The binder covered a mostly helical surface of the Cyclic-phosphate processing Receiver domain-containing protein from Deinococcus. This surface combined nonpolar side chains and exposed glycines with scattered charges.

Target sequence: MSGWKLFVDDERDPAFLVHLRAAGERVDADGPWVVARTQSAAEALIRARGLPDVISFDHDYGPPECGDGHGLARWLVEQDLDGAVDLLQLRYQVHSRNPVGAANIRGVLDGYVAFKRRP

Starting binder, a minibinder of 65 residues: METEEERAAARRRERREIIKEHVDRFFEEFSKAAKEGGGPLSEKELSELFDRFISELQEALREVD

A model of the two together, with the target as the first chain:
């Protein structure tokens, strides 16, 4: 347990998760959250601190130079393949209101982890 | 003339480049399939895509020490 959680969103703050939970969504809303506003900021935090206990993804980070949640998911898979992280230890959730983007992030990460767990 | 440290660093760079190339190809294929299907891939579709991706990556990495 690293003792920190990562919230990646170009606009919102972790209070959004409290709102989602109050509305009935099954999300981890409890901190302590560290906020990244771009894909590269999230990558830098993970490089510096290791994997957080939870990553909460948004899909859209605004301008293209800020990246997106799909790009961050791809980067995580690359880090696992290179041996820099262990995605079997990762817990994550997607707080995006973009259902296609959320499904893409979940599909990649869940699929990759399921593949790693095969004997 | 290269030292052993320089050769090791070159192998690590080559390994990372191969990984990146194959991951890029996988995500391009995944994104295209999801867009054309109008939503998430089925578990079977995703499993087949990952099997092909991992098999090709493992073969490529086997040739880099």
């Amino acid at each position: 347990m690293s003792g920190w959680k990562l919230f990646v969103d170009d606009e919102r703050d972790p209070a959004f998760l409290v709102h989602l939970r109050a509305a009935g969504e099954r999300v981890d809303a409890d901190g302590p959250w560290v906020v990244a506003r771009t894909q590269s900021a999230a990558e830098a935090l993970i490089r510096a601190r290791g994997l957080p206990d939870v990553i909460s993804f948004d899909h859209d980070y605004g301008p293209p130079e800020c990246g997106d949640g799909h790009g961050l998911a791809r980067w995580l898979v690359e880090q696992d393949l290179d041996g820099a992280v262990d995605l079997l230890q990762l817990r994550y959730q997607v707080h995006s209101r973009n259902p296609v983007g959320a499904a893409n992030i979940r599909g990649v990460l869940d699929g990759y982890v399921a593949f790693k767990r095969r004997p | 003339m290269e030292t052993e440290e320089e050769r090791a660093a070159a192998r690590r760079r080559e390994r990372r480049e191969i990984i990146k190339e194959h991951v890029d190809r996988f995500f391009e294929e995944f994104s295209k399939a999801a867009k054309e299907g109008g939503g998430p891939l089925s578990e079977k579709e995703l499993s087949e895509l990952f099997d092909r991706f991992i098999s090709e990556l493992q073969e490529a990495l086997r040739e880099v020490d």

The binder's first helix lay against target residues from H70 to D82 and from N104 to V108. Its second helix reached target L81, G111, Y112, F115 and R118. All structures and binding outcomes described here were computed, and none was measured. Each variant was compared with the baseline, the best design up to that point.

## Variant 1: K20N + F53Y

K20N + F53Y was predicted to bind worse. Binder K20, in the first helix, had grazed target E78, while F53, in the second, had packed against target L81. Losing a positive charge near a glutamate or placing a hydroxyl near a leucine could each be unfavorable, but the variant had no reliable pose to distinguish them.

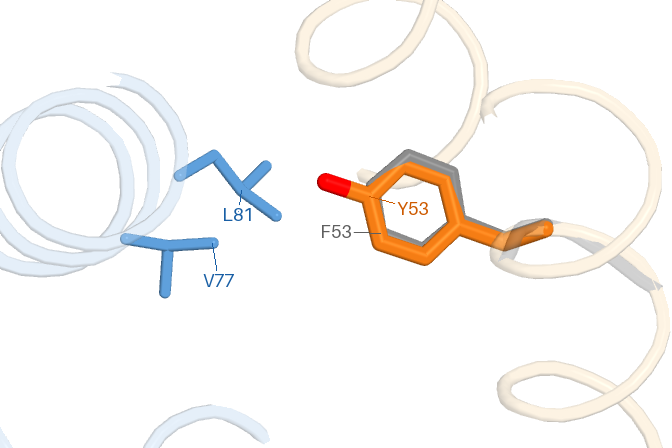
F53Y, overlaid on the baseline pose near target V77 and L81, with the old side chain gray, the new one orange and target residues blue. In every panel, a dashed line is a polar contact in that particular model; the text follows the consensus of the predictions, so the two can differ.

## Variant 2: R16K + F30M + L57V

Computed binding went down with R16K + F30M + L57V. In the baseline's first helix, R16 formed a salt bridge with target D82 and F30 covered target N104, G107 and V108; in the second, L57 touched target L81. The new placement was uncertain. Shorter reach or loss of the flat ring may have loosened the fit.

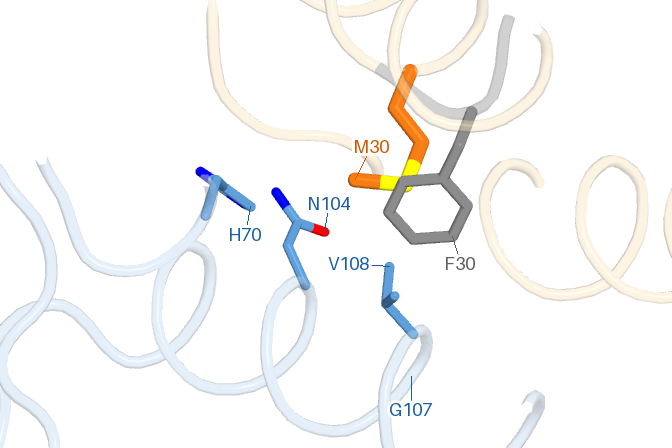
F30M beside target H70, N104, G107 and V108.

## Variant 3: L46K + F53Y

Predicted affinity decreased with L46K + F53Y. Binder L46, in the second helix, had rested on target G111, where a lysine would find no side chain to offset its charge. However, no dependable pose emerged, and F53Y also appeared in variant 1, so the lysine could not be singled out.

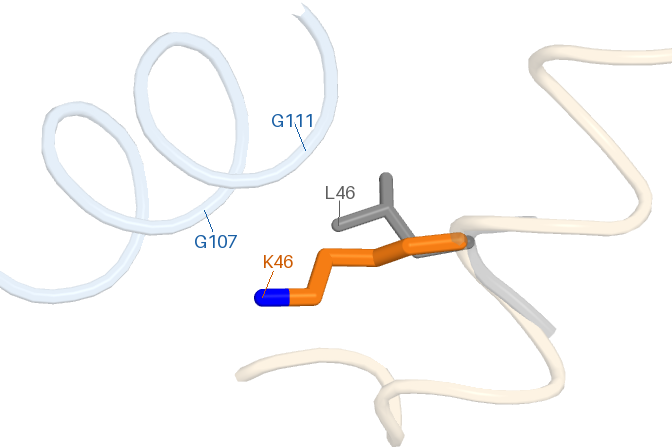
L46K, overlaid on the baseline pose near target G107 and G111.

## Variant 4: F27L + F30Y

F27L + F30Y was predicted to be harmful. Binder F27 had packed against target H70, R74 and V108, one helical turn from F30. Leucine offers less surface than phenylalanine, and tyrosine adds a polar tip. With the binding geometry unresolved, this pair alone did not reveal which mattered.

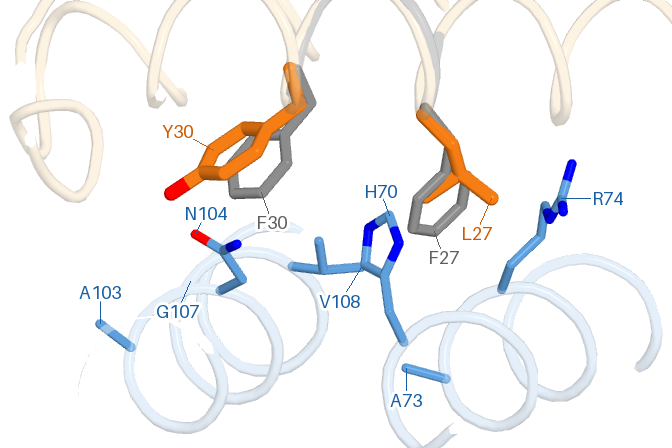
F27L + F30Y, overlaid on the baseline pose near target H70, R74, N104 and V108.

## Variant 5: I19S + S31Q + I54Q

With I19S + S31Q + I54Q, computed binding went down. Binder I19 had lain against target L81 and D82, S31 had brushed target H70, and I54 had met target F115. The variant could not be placed reliably. Making both isoleucines polar plausibly weakened nonpolar packing on both helices.

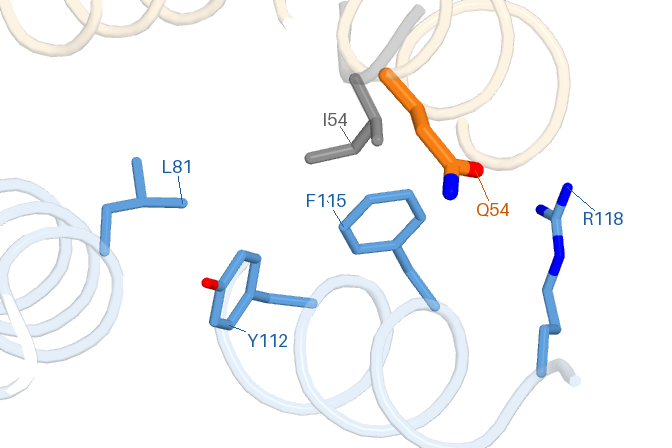
I54Q beside target L81, Y112, F115 and R118.

## Variant 6: F30Y

F30Y alone was predicted to be helpful and became the baseline. The tyrosine kept the ring's packing on target N104 and V108 but no longer touched G107. A hydroxyl may suit the polar surroundings of N104, although no new hydrogen bond appeared and the contacts did not explain the gain. The result pointed to F27L as the likely liability in variant 4.

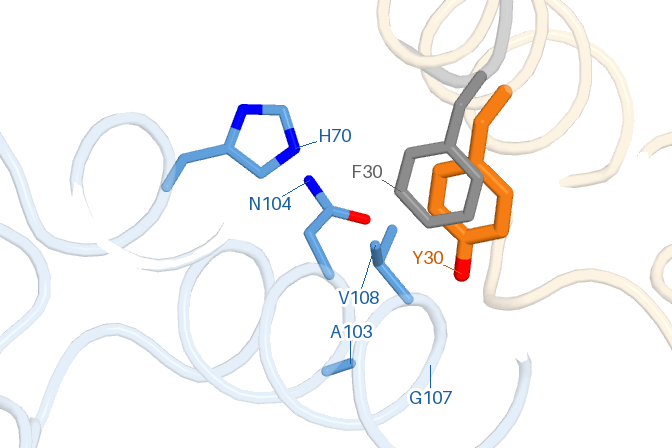
F30Y beside target H70, A103, N104, G107 and V108.

## Variant 7: R25A + I54F

R25A + I54F was predicted to be harmless but brought no clear gain, so the baseline stayed. Binder position 25 had no steady target contact with either side chain. F54 kept the contact with target F115 and also reached Y112. Elsewhere, binder D51 gained packing on F115 while K20 lost its packing on target E78, so gains and losses may have offset each other.

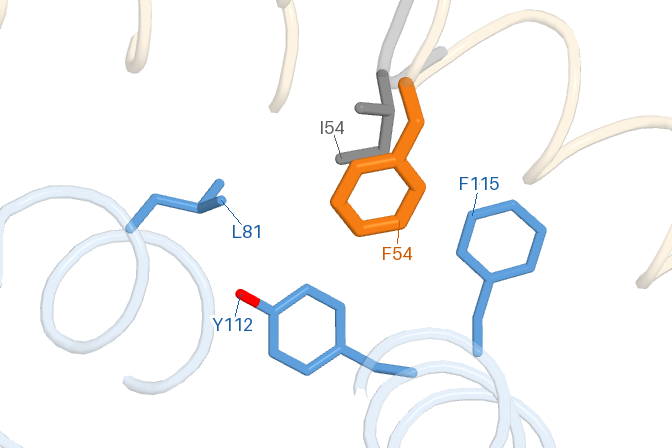
I54F beside target L81, Y112 and F115.

## Variant 8: V23I + P40D

Predicted affinity decreased sharply with V23I + P40D. Binder V23 had sat against target R74 and E78, and P40, in the loop between the helices, against target A103. No trustworthy pose remained. The larger isoleucine may have crowded the interface, or removing proline may have unsettled the loop.

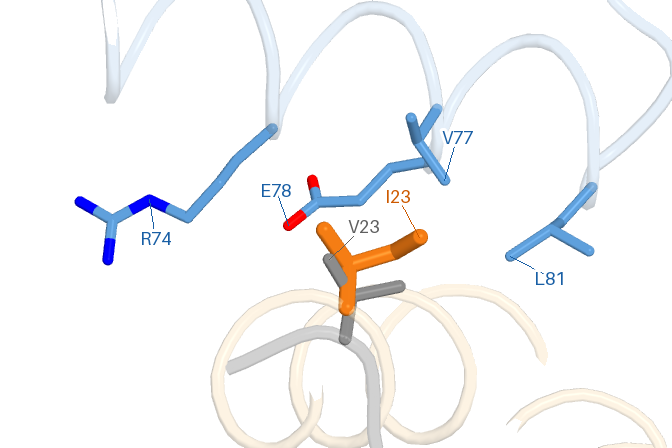
V23I, overlaid on the baseline pose near target R74, V77, E78 and L81.

## Variant 9: K20T

K20T was predicted to bind worse. Binder K20 had packed on target E78, and threonine lacks both its reach and its complementary charge. Although the variant's pose was uncertain, this single edit suggested that the lysine contributed, consistent with variant 1.

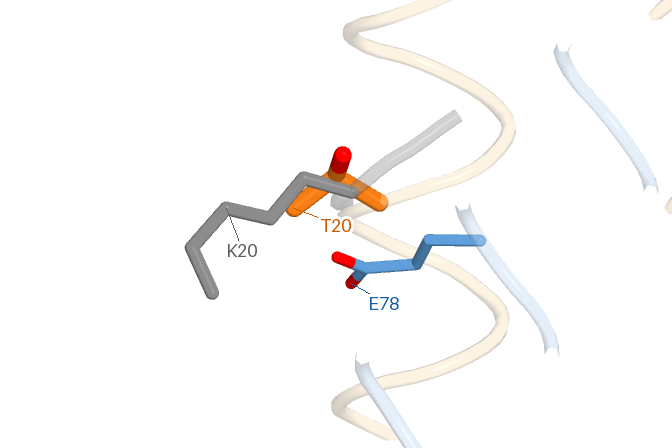
K20T beside target E78.

## Variant 10: R15Y + I19V + D51S

R15Y + I19V + D51S made computed binding go down. In the baseline, binder R15 hydrogen-bonded to the backbone of target L81 and formed a salt bridge with D82. Binder I19 packed on target E78, L81 and D82, and binder D51 paired with target R118. Removing charge pairs on both helices was a plausible cause, but the smaller valine could also have contributed, and the new pose was unreliable.

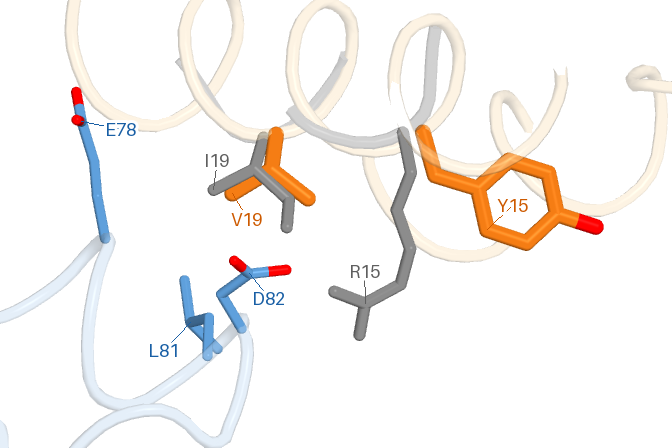
I19V + R15Y beside target E78, L81 and D82.

## Variant 11: R15N + F27Q + F50R

R15N + F27Q + F50R was predicted to bind far worse. Besides removing the charge facing target D82, it replaced binder F27 and F50, the latter having covered target G111, Y112 and F115. No convincing complex was obtained. Polar or charged groups probably suited these largely nonpolar sites poorly, though the edits were not separated.

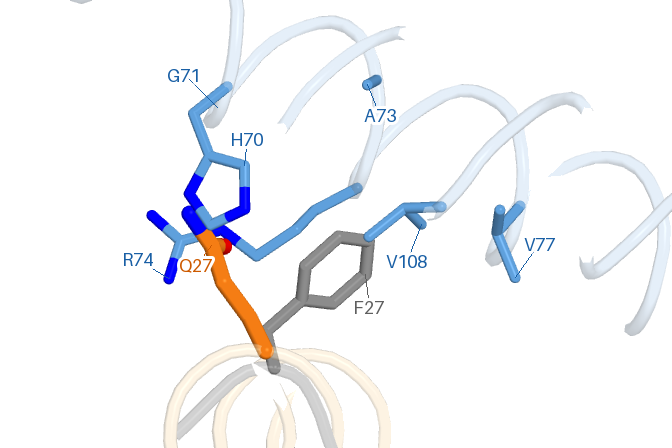
F27Q, overlaid on the baseline pose near target H70, A73, R74, V77 and V108.

## Variant 12: R16M + F27L + F53H

Computed binding went down steeply with R16M + F27L + F53H. Binder R16 only skimmed target D82 in this baseline, whereas F27 packed on target H70, R74 and V108, and F53 on target L81. The pose was again indeterminate. The result agreed with earlier losses involving positions 27 and 53, suggesting that phenylalanine suited both.

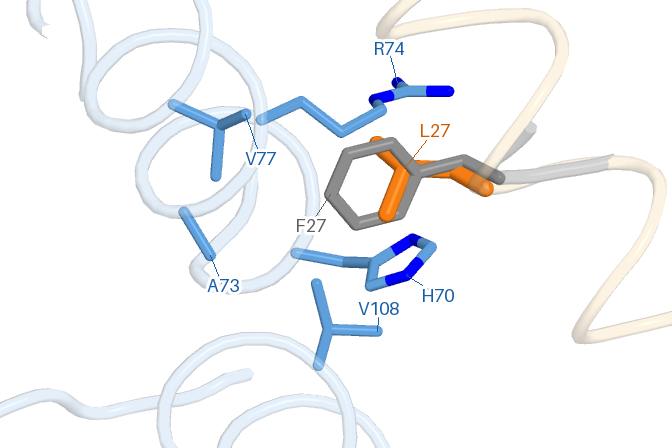
F27L, overlaid on the baseline pose near target H70, A73, R74, V77 and V108.

## Variant 13: I54E

Predicted affinity decreased with I54E. The binder's glutamate still packed against target F115, as isoleucine had, so lost contact did not account for the result. More likely, a carboxylate was costly to shield from water beside an aromatic ring, in keeping with the loss in variant 5, which carried I54Q.

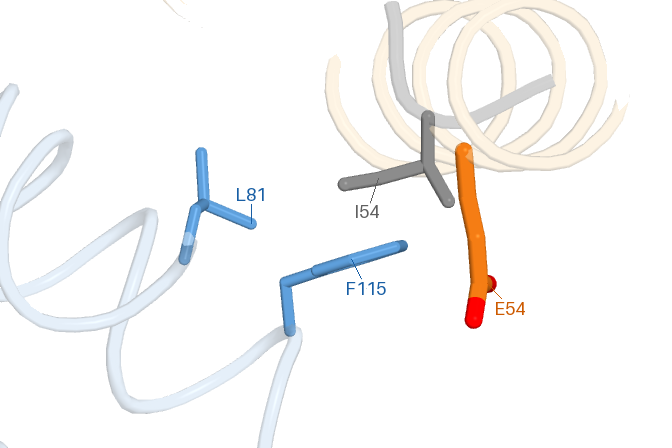
I54E beside target L81 and F115.

## Variant 14: S31T + P40L

S31T + P40L was predicted to be very harmful. Binder S31 had lightly touched target H70, and P40 had contacted target A103; the variant's own contacts could not be established. Both variants lacking P40 fared much worse, suggesting a role for proline in shaping the loop, although each carried another edit.

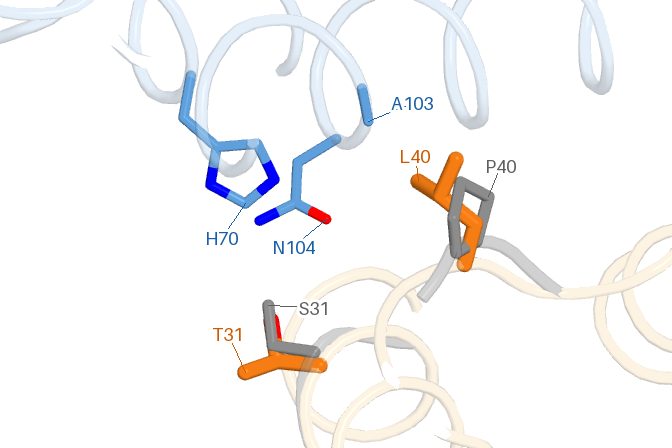
P40L + S31T, overlaid on the baseline pose near target H70, A103 and N104.

## Variant 15: F26L + K35E

Predicted affinity increased greatly with F26L + K35E, and both edits entered the baseline. In the first helix, F26 had only grazed target V108, whereas L26 packed against it. Binder V23 also gained contact with target V77, and binder F27 with target A73 and V77. The smaller leucine may have let the helix settle closer. Position 35 made no steady target contact before or after, but an effect of its charge reversal could not be excluded.

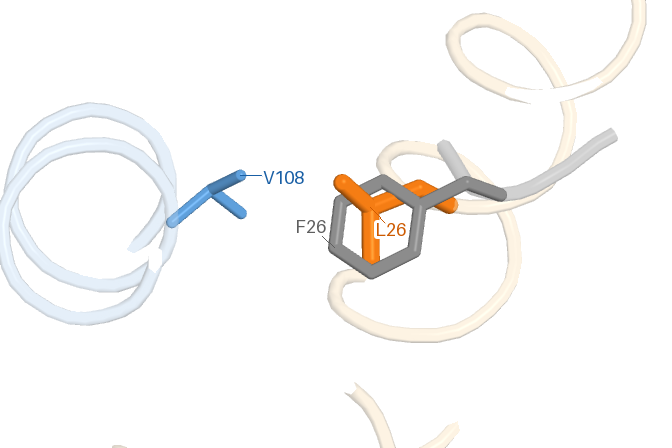
F26L beside target V108.

## Variant 16: K32R + I54F + Q58R

K32R + I54F + Q58R was predicted to bind better and became the baseline. Binder F54 added packing on target Y112 while retaining F115, placing a ring against an aromatic patch. Positions 32 and 58 lacked steady target contacts with old or new side chains. Because I54F had given no net gain alongside R25A in variant 7, the improvement could not be assigned to it alone.

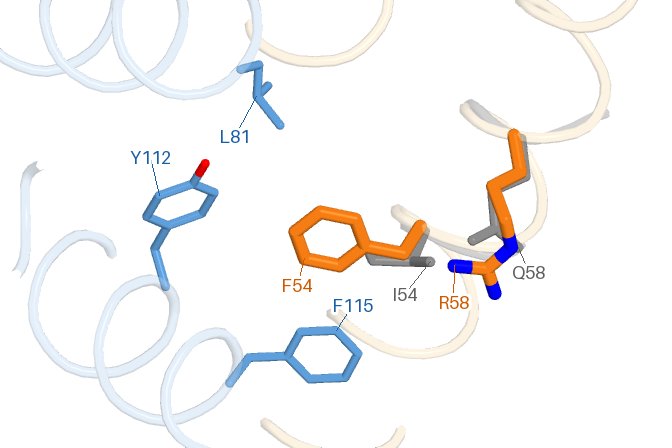
I54F + Q58R, with target L81, Y112 and F115.

## Variant 17: E28D

E28D left computed binding essentially unchanged and was not retained. Neither side chain at this first-helix position steadily touched the target, and the negative charge was preserved, which probably explained the indifference.

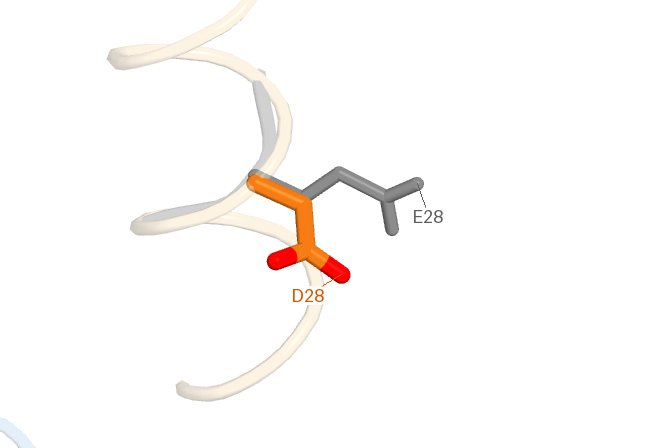
E28D, with no target residue close enough to be drawn.

## Final design and target preferences

The best design was variant 16, carrying F26L + F30Y + K32R + K35E + I54F + Q58R. It was predicted to bind far better than the start, and its interface was modelled with confidence.

Final binder sequence: METEEERAAARRRERREIIKEHVDRLFEEYSRAAEEGGGPLSEKELSELFDRFFSELREALREVD

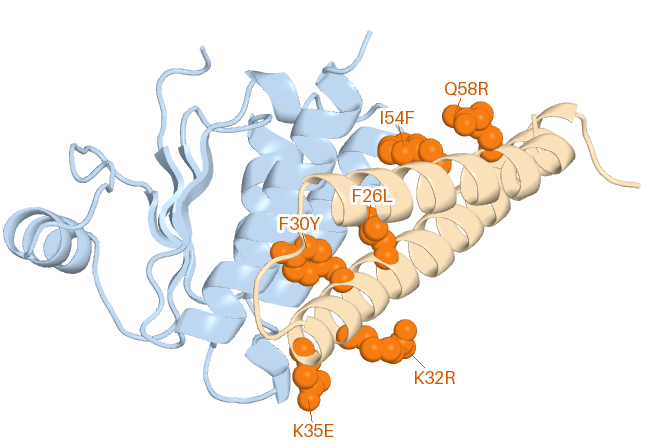
The final complex, with the target pale blue, the binder pale orange and side chains that differ from the start as orange spheres.

The predictions favored a nonpolar center. On the binder's first helix, I19 covered target L81, V23 met V77, L26 met V108, and F27 spanned H70, A73, R74, V77 and V108. Tyrosine was preferred to phenylalanine at position 30, over target N104, G107 and V108. On the second helix, the rings of F50 and F54 covered target Y112 and F115, while F53 and L57 packed on L81.

Around this center, the predictions favored complementary charges: binder R15 and R16 near target L81 and D82, K20 against E78, D24 paired with R74, and D51 paired with R118.

Single edits argued against threonine at binder position 20 and a negative charge at 54. Combined edits argued, less directly, against replacing F27, F50, F53 or the loop's P40, enlarging V23, or stripping away the peripheral charge pairs.